# Interface edits in a minibinder against a Peptoniphilus response regulator

Target, a two-component response regulator from Peptoniphilus (possibly a single domain of it): MDFEIKIDEAYKLPKTFVYTDKITEEVLSIKSFVLENSESLLIGFLDEKIKILNPAKIYRIYTENSKVFAESIDEKYLVKKRIYQLEDILKSKKFVRISNSELINLNLVDSFDLSYSGTISVKMKNNSKTFVSRRYVKKIKETLGI

Starting design, a 64-residue minibinder: QKSTQEFVLLAMKAAKKYSKKKDLKKAKKAFKKLYKEAKKQGNQEAAFIIVLIYMDAIEEIKKQ

Computed backbone of the complex, before any changes:
């Protein structure tokens, strides 16, 4: 395999081109490396497939068994970034961190429950349920200045 | 349609207006109205912040 690096001021982020006559396992490995190292894209892995996830269609991102998953309407994708990294990436997409281990998409919330526990119960539009921890209720208020 | 900041201002105003133990029922009604309005406009960020302000308001009333 040959390679070439071109320096061009117009590319503030690197762009990768692969010139090939066939999609081989080697070419797919290059694609995987480029996508896995993206600082701005939400990348999901499922059944040997790599997909650029649309944040608008992701309900929850959470840790389970030391792995991070993104829940869509149809699938659960493995994500190879940590919750704190994803919080930064998804900040502009109305994702909110609700515990050490979970982000939710506010645009896909069905309802919030106003109960007395010092937590907030959340029902997502796909009927999944979670809650904002007491620690994160406090943190969110501090961030909002309320 | 109201912005998120307008909803926040109204929720904080309601918390201040209905801050006494005698106002508990009025507070719940005012916050429920704001919450429903934010949801109707599709402003889930505002709806969430309204819930946060409401929790504080109700806790302050119950401490009395």
């Amino acid at each position: 395999m040959d390679f070439e690096i071109k320096i061009d001021e117009a590319y503030k982020l690197p762009k990768t081109f692969v010139y090939t006559d066939k999609i081989t396992e080697e070419v797919l490995s290059i694609k995987s490396f480029v996508l896995e190292n993206s600082e701005s894209l939400l990348i999901g892995f499922l059944d040997e497939k790599i997909k650029i996830l649309n944040p608008a269609k992701i309900y929850r991102i959470y840790t389970e068994n030391s792995k991070v998953f993104a829940e869509s309407i149809d699938e659960k994708y493995l994500v190879k970034k940590r919750i704190y990294q994803l919080e930064d990436i998804l900040k502009s997409k109305k994702f909110v961190r609700i515990s050490n281990s979970e982000l939710i998409n506010l645009n896909l919330v069905d309802s919030f429950d106003l109960s007395y526990s010092g937590t907030i119960s959340v029902k997502m539009k796909n009927n999944s349920k979670t809650f904002v921890s007491r620690r994160y209720v406090k943190k969110i208020k501090e961030t909002l200045g309320i | 349609q109201k912005s998120t900041q307008e909803f926040v201002l109204l929720a904080m105003k309601a918390a201040k207006k209905y801050s006494k133990k005698k106002d508990l029922k009025k507070a719940k009604k005012a916050f429920k109205k704001l919450y429903k309005e934010a949801k109707k406009q599709g402003n889930q960020e505002a709806a969430f912040i309204i819930v946060l302000i409401y929790m504080d308001a109700i806790e302050e009333i119950k401490k009395q």

The site combined a hydrophobic surface on the target (Leu106, Phe112, Leu114, Ile120, Val132, Ile140, Leu144 and Ile146) with charged side chains such as Lys94 and Lys141. The binder's third helix lay across it, and its second helix hydrogen-bonded to the target backbone at Asp110 and Phe112. All structures and outcomes here are model predictions, and none comes from an experiment.

Each round was compared with the baseline, the best design up to that point. Edited residues always belong to the binder, and residues numbered above 64 to the target.

## The third helix and its neighbors

In round 1, Gln44Asn + Ile58Leu was predicted to be helpful and became the baseline. Gln44 had rested on Leu106 and hydrogen-bonded to the backbone of Val109, whereas the shorter Asn44 bonded to the backbone of both. Position 58 only traded a glancing contact with Tyr116 for one with Leu114. The better-placed amide was the likelier source of the gain, although neither edit was tested alone.

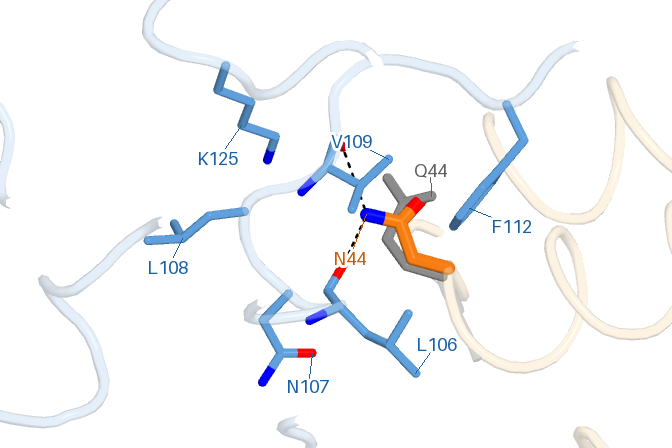
Gln44Asn near target Leu106 and Val109, with the old side chain in gray, the new one in orange and target residues in blue. These views use one predicted model apiece and draw its polar contacts as dashes; only those that persist from model to model count as bonds in the text.

Round 2, Lys39Ala + Glu45Asp + Val51Ala, was predicted to be very harmful, leaving no reliable binding mode. Lys39 had bonded to the backbone of Val109 and Asp110, Glu45 had formed a salt bridge with Lys94, and Val51 had lain against Ile120. All three side chains were shortened, which may have weakened polar and hydrophobic contacts together.

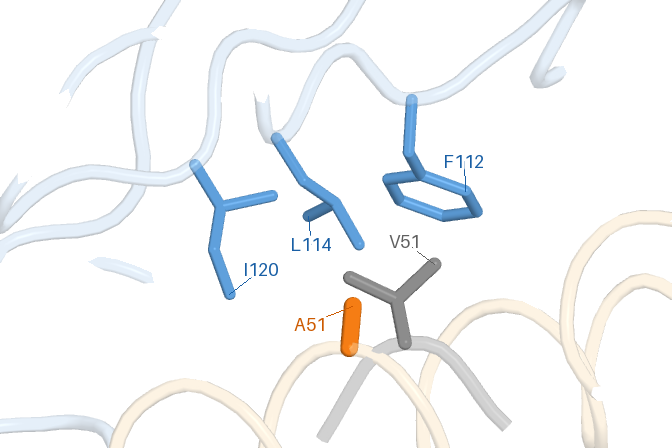
Val51Ala beside target Phe112, Leu114 and Ile120.

Lys28Phe + Met55Tyr, in round 3, was predicted to be harmful. Phe28 reached Leu114 and Tyr116, where the lysine had made no lasting contact. Tyr55 gave up methionine's contact with Leu114 but hydrogen-bonded to Arg134 and the Gly118 backbone. Meanwhile, Asn44 lost its bond to Val109 and Ala47 left Phe112, so the new contacts may have come at the expense of the helix's other end.

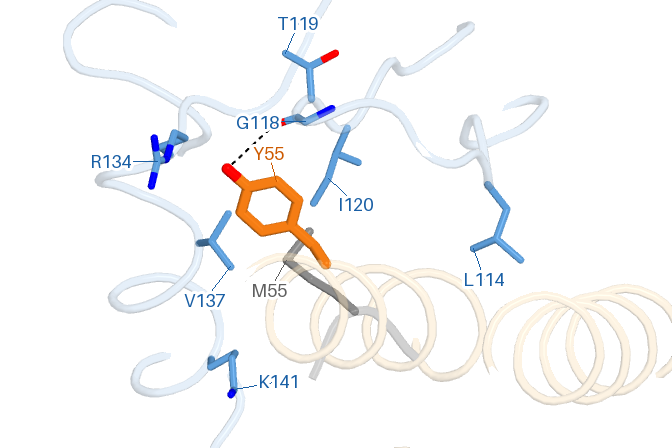
Met55Tyr among target Leu114, Gly118, Ile120, Arg134 and Val137.

For round 4, Val51Leu + Leu52Asn was predicted to be strongly harmful, and the binder could not be placed with confidence. Both original residues had touched Ile120, with Leu52 also reaching Lys141 and Ile146. An amide probably suited this largely nonpolar surface poorly, and the larger Leu51 may have added crowding.

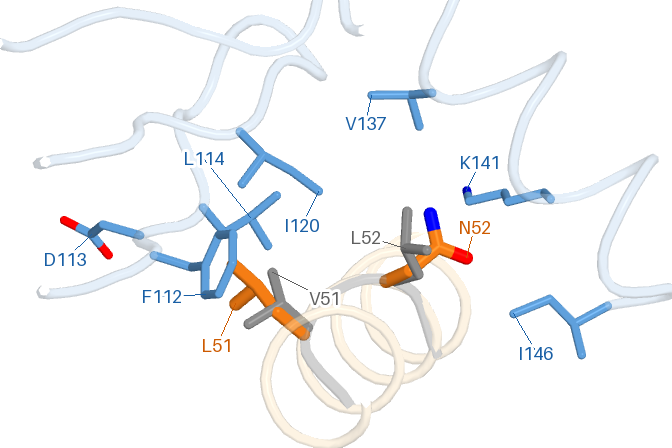
Val51Leu + Leu52Asn laid onto the earlier pose, near target Leu114, Ile120, Lys141 and Ile146.

## The target's C-terminus and the loop around Tyr116

In round 5, Thr4Ile + Ile49Gly + Met55Tyr was predicted to be helpful, and all three edits were carried forward. Ile4 met the target's terminal Ile146, which threonine had not engaged, and binder Val8 joined it. Gly49 only grazed Leu144, which Ile49 had packed against; removing that bulk may have let the first helix approach. Tyr55 turned toward the loop, hydrogen-bonding to the backbone of Asp113, Tyr116 and Thr119. Since Met55Tyr had also appeared in round 3, its value evidently could not be judged apart from the accompanying edits.

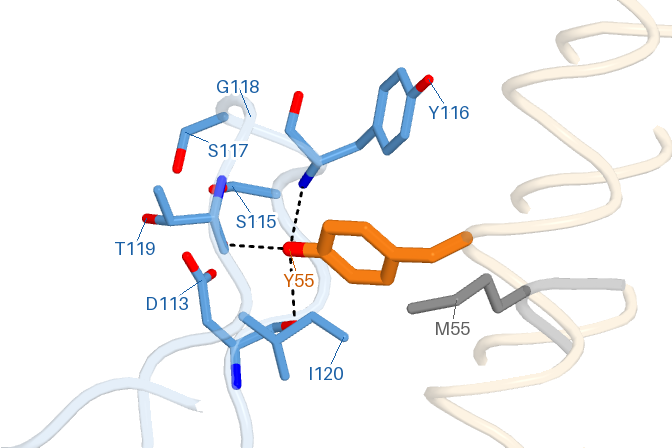
Met55Tyr beside target Asp113, Tyr116, Thr119 and Ile120.

Phe48Trp + Glu59Arg, in round 6, was predicted to be severely harmful and yielded no dependable complex. Phe48 had filled a pocket lined by Leu106, Phe112, Val132, Ile140 and Leu144, which may have been too small for tryptophan. Arg59 also put a positive charge where glutamate had paired with Arg134.

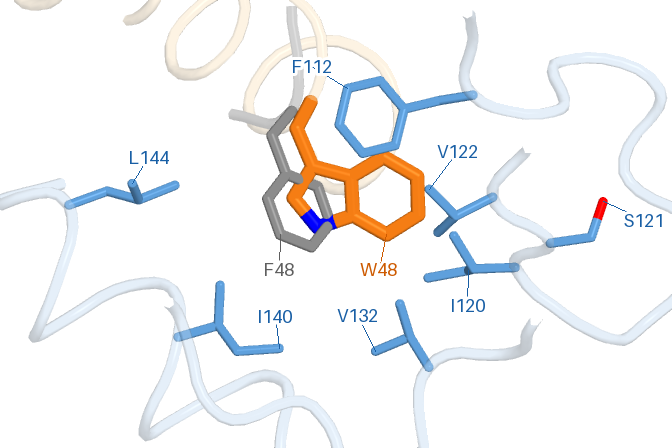
Phe48Trp laid onto the earlier pose, among target Phe112, Val132, Ile140 and Leu144.

Round 7 introduced Leu24Ile + Glu59Met, which was predicted to be helpful and set a new baseline. Ile24 packed against Tyr116, where leucine had made no stable contact. Met59 gave up the Arg134 salt bridge and merely brushed Ser117 and Gly118, while Val51 regained contact with Ile120 and Tyr55 with Leu114 and Gly118. The salt bridge thus appeared dispensable, and its loss alone was unlikely to explain round 6.

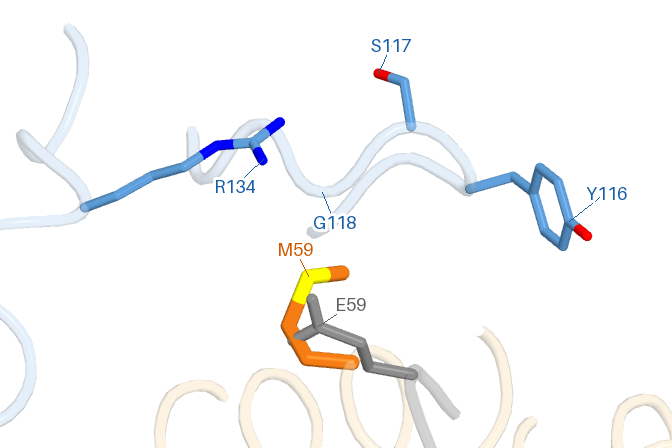
Glu59Met near target Ser117, Gly118 and Arg134.

## The hydrophobic center and its rim

In round 8, Met12Asn + Val51Ile was predicted to be harmless but brought no gain, so the baseline stood. Position 12 made no sustained contact with either side chain, and Ile51 touched Phe112 and Ile120 just as valine had. This spot seemed to have room for a slightly larger β-branched residue.

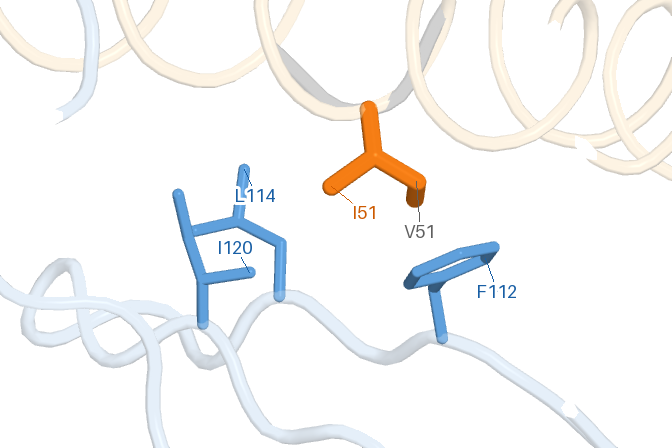
Val51Ile against target Phe112, Leu114 and Ile120.

The round 9 pair, Phe48His + Tyr55His, was predicted to be very harmful, with no credible placement of the binder. Phe48 had occupied the central pocket, and Tyr55 had spanned Leu114, Gly118, Ile120, Arg134 and Val137. Histidine kept a ring at each position, but one probably too small and polar to cover these surfaces.

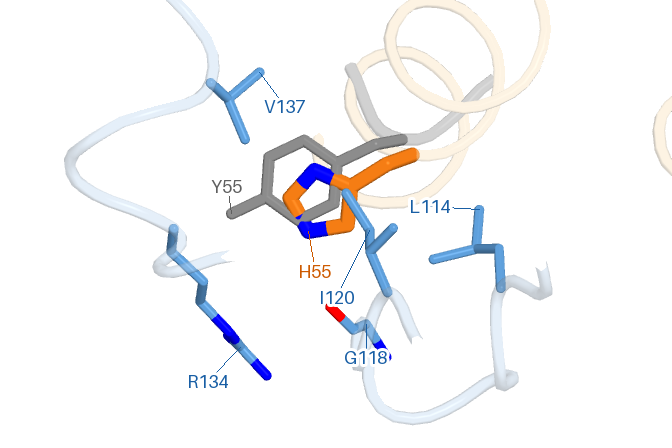
Tyr55His laid onto the earlier pose, near target Leu114, Ile120, Arg134 and Val137.

Leu52Asn + Tyr54Arg + Lys62Leu was predicted to be highly harmful in round 10, and the model found no convincing complex. Leu52 had lain against Val137, Ile140 and Lys141, and Tyr54 against Leu114; both became more polar. Leucine at position 62 also could not make lysine's hydrogen bond to the Tyr116 backbone. Any of these changes could have contributed.

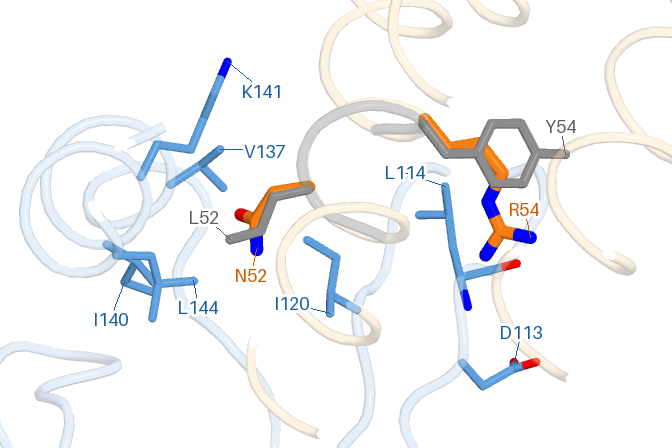
Leu52Asn + Tyr54Arg laid onto the earlier pose, near target Leu114, Val137, Ile140 and Lys141.

In round 11, Asn44Leu + Phe48Tyr was predicted to be harmful by a wide margin. Leu44 touched Leu106 and Asn107 but lacked asparagine's backbone hydrogen bonds. Tyr48 kept the pocket contacts, reached Val96 and Ile98, and bonded to the Arg97 backbone, while Ala47 lost contact with Phe112. The cost may have come from the missing amide or from burying a hydroxyl group. The added contacts did not offset it.

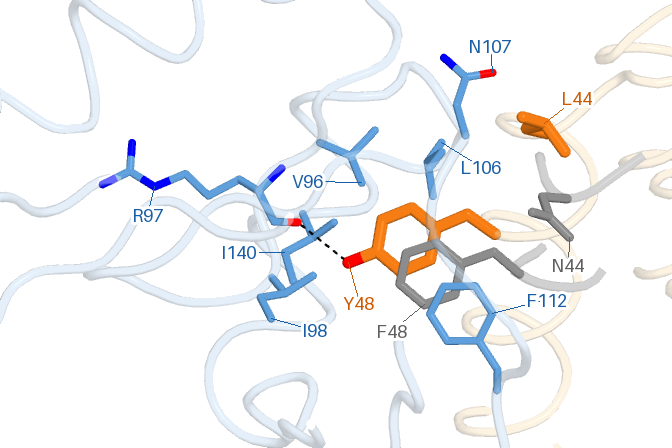
Asn44Leu + Phe48Tyr near target Val96, Arg97, Leu106, Asn107 and Phe112.

Round 12, Leu52Asn + Ile53Thr, was predicted to be strongly harmful and gave no trustworthy pose. Ile53 had only skimmed Ile146, whereas Leu52 had packed against the target helix bearing Val137, Ile140 and Lys141. Leu52Asn had now accompanied the same result with three different sets of edits, which implicated it without isolating it.

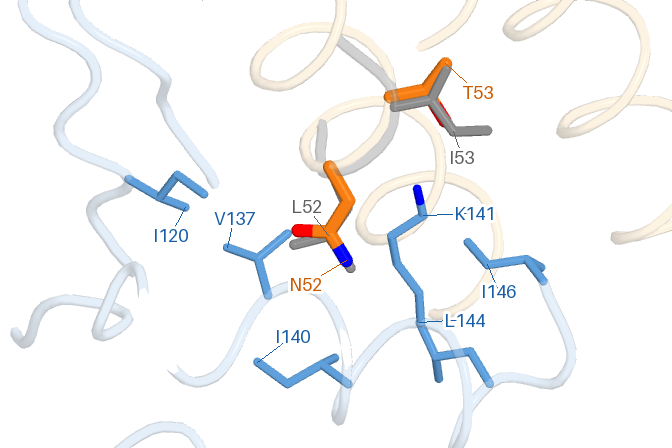
Leu52Asn + Ile53Thr laid onto the earlier pose, near target Val137, Ile140, Lys141 and Ile146.

For round 13, Ala47Ile + Met59Phe was predicted to be very harmful. Ile47 still touched Phe112, and Phe59 lay against Arg134 instead of brushing the loop. However, Asn44 lost its bond to Val109, Tyr55 left Leu114, and binder Gln5 lost a bond to the Gly145 backbone. Added bulk may have shifted the helix, although the contacts did not clearly explain so large an effect.

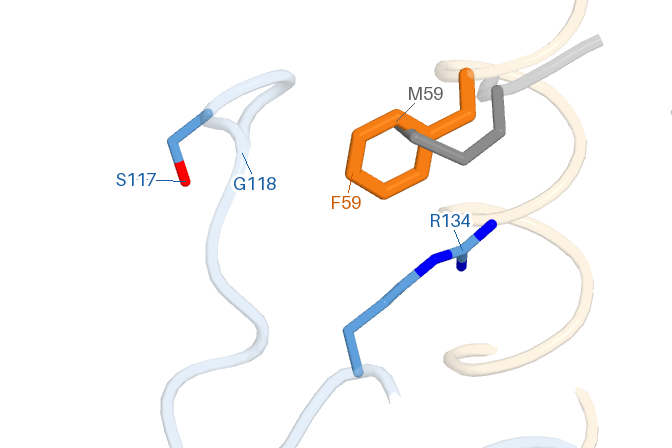
Met59Phe near target Ser117, Gly118 and Arg134.

Phe48Met + Lys62Arg, in round 14, was predicted to be harmful. Met48 stayed in the pocket but no longer reached Val132. Arg62 made only marginal contact with the loop and lost lysine's bond to the Tyr116 backbone, and Ile24 also came away from Tyr116. The flexible methionine seemed to be only a partial substitute for the ring, though the looser loop contact could also account for the loss.

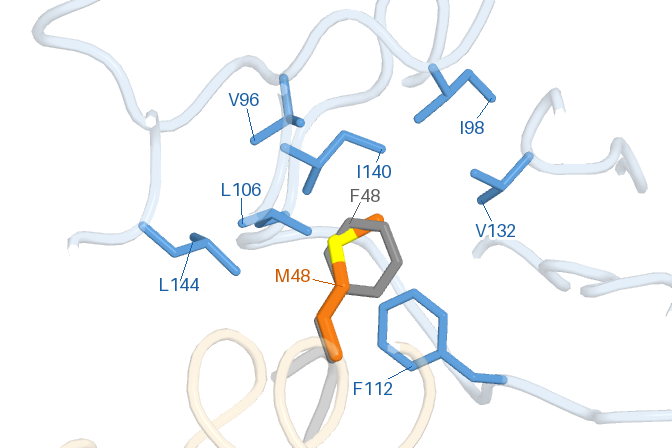
Phe48Met among target Leu106, Phe112, Val132, Ile140 and Leu144.

In round 15, Leu52Phe + Tyr54Ala was predicted to be severely harmful, and no well-defined complex emerged. Phenylalanine kept position 52 hydrophobic but may have been too bulky beside Val137 and Ile140. Ala54, for its part, removed the ring that had covered Leu114.

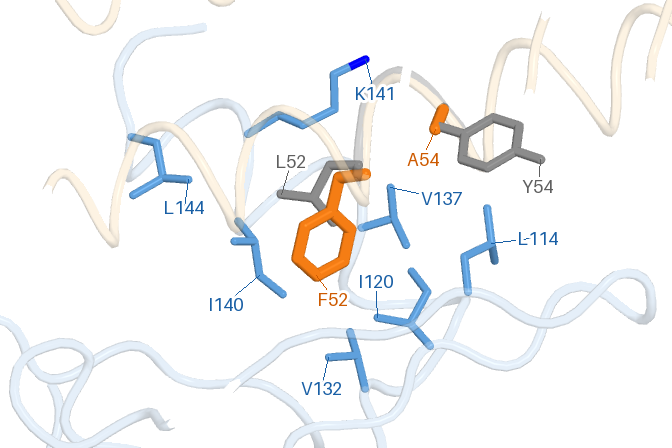
Leu52Phe + Tyr54Ala laid onto the earlier pose, near target Leu114, Val137, Ile140 and Lys141.

Round 16 combined Tyr35Ala + Phe48Asn + Tyr55Leu and was predicted to be highly harmful, leaving the binder's position uncertain. Tyr35 had both packed against Phe112 and bonded to its backbone, Phe48 had filled the pocket, and Tyr55 had stretched from Leu114 to Val137. Losing all three rings probably removed too much buried surface.

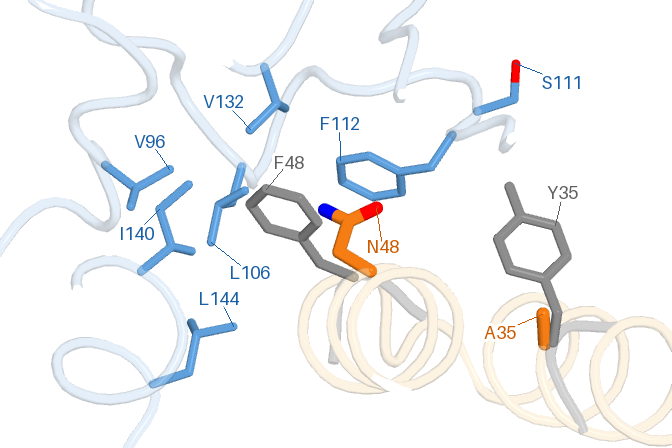
Tyr35Ala + Phe48Asn laid onto the earlier pose, near target Leu106, Phe112, Val132 and Ile140.

Glu45Ala + Tyr54Ala, in round 17, was predicted to be very harmful. The binder shifted on the target. Ala45 made no lasting contact where glutamate had paired with Lys94, and Ala54 left Leu114 and only grazed the target's Ile5. Binder Ile24 and Leu58 also lost Tyr116, suggesting that one or both original side chains had helped hold the helix in register.

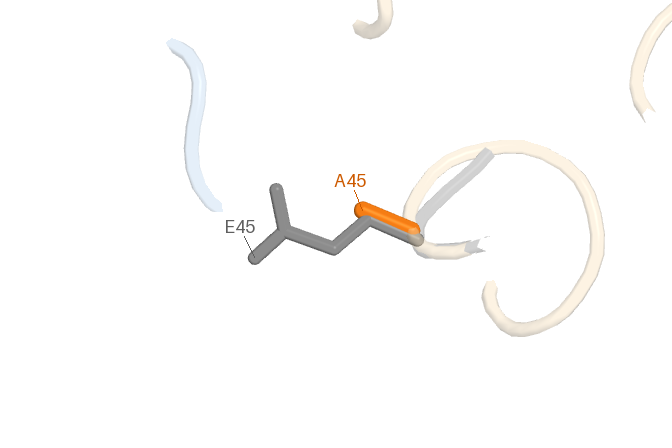
Glu45Ala with the earlier binder laid onto the new pose, where no target residue lies close enough to be drawn.

## The resulting interface

The best design came from round 7 and carried Thr4Ile + Leu24Ile + Gln44Asn + Ile49Gly + Met55Tyr + Ile58Leu + Glu59Met. It was predicted to be far better than the start, with a confidently modelled interface.

Final design: QKSIQEFVLLAMKAAKKYSKKKDIKKAKKAFKKLYKEAKKQGNNEAAFGIVLIYYDALMEIKKQ

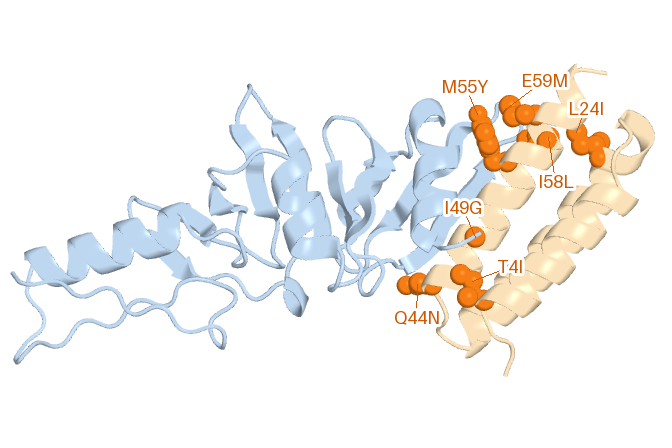
The whole final complex, with the target in pale blue, the binder in pale orange and side chains that differ from the start as orange spheres.

Because edits always came in groups, the preference at any one position remains an inference. The predictions favored a closely fitted hydrophobic center on the binder: Phe48 in the pocket between Leu106, Phe112 and Ile140, Leu52 against the target helix, a small Ala47, and valine or isoleucine at 51. Around it they favored aromatic residues, with Tyr35 on Phe112, Tyr54 on Leu114 and Tyr55 over Ile120 and Val137.

At the rim, the favored design placed Lys39, Asn44 and Lys62 where they could hydrogen-bond to the target backbone, and paired Glu45 with Lys94 and Asp56 with Lys141. Aliphatic side chains extended the interface, Ile4 and Val8 to Ile146, and Ile24 and Leu58 to Tyr116, while a salt bridge to Arg134 appeared unnecessary. The predictions argued against polar or larger residues at 48 and 52, against trimming the tyrosines, and against adding contacts at the cost of Asn44's backbone hydrogen bonds.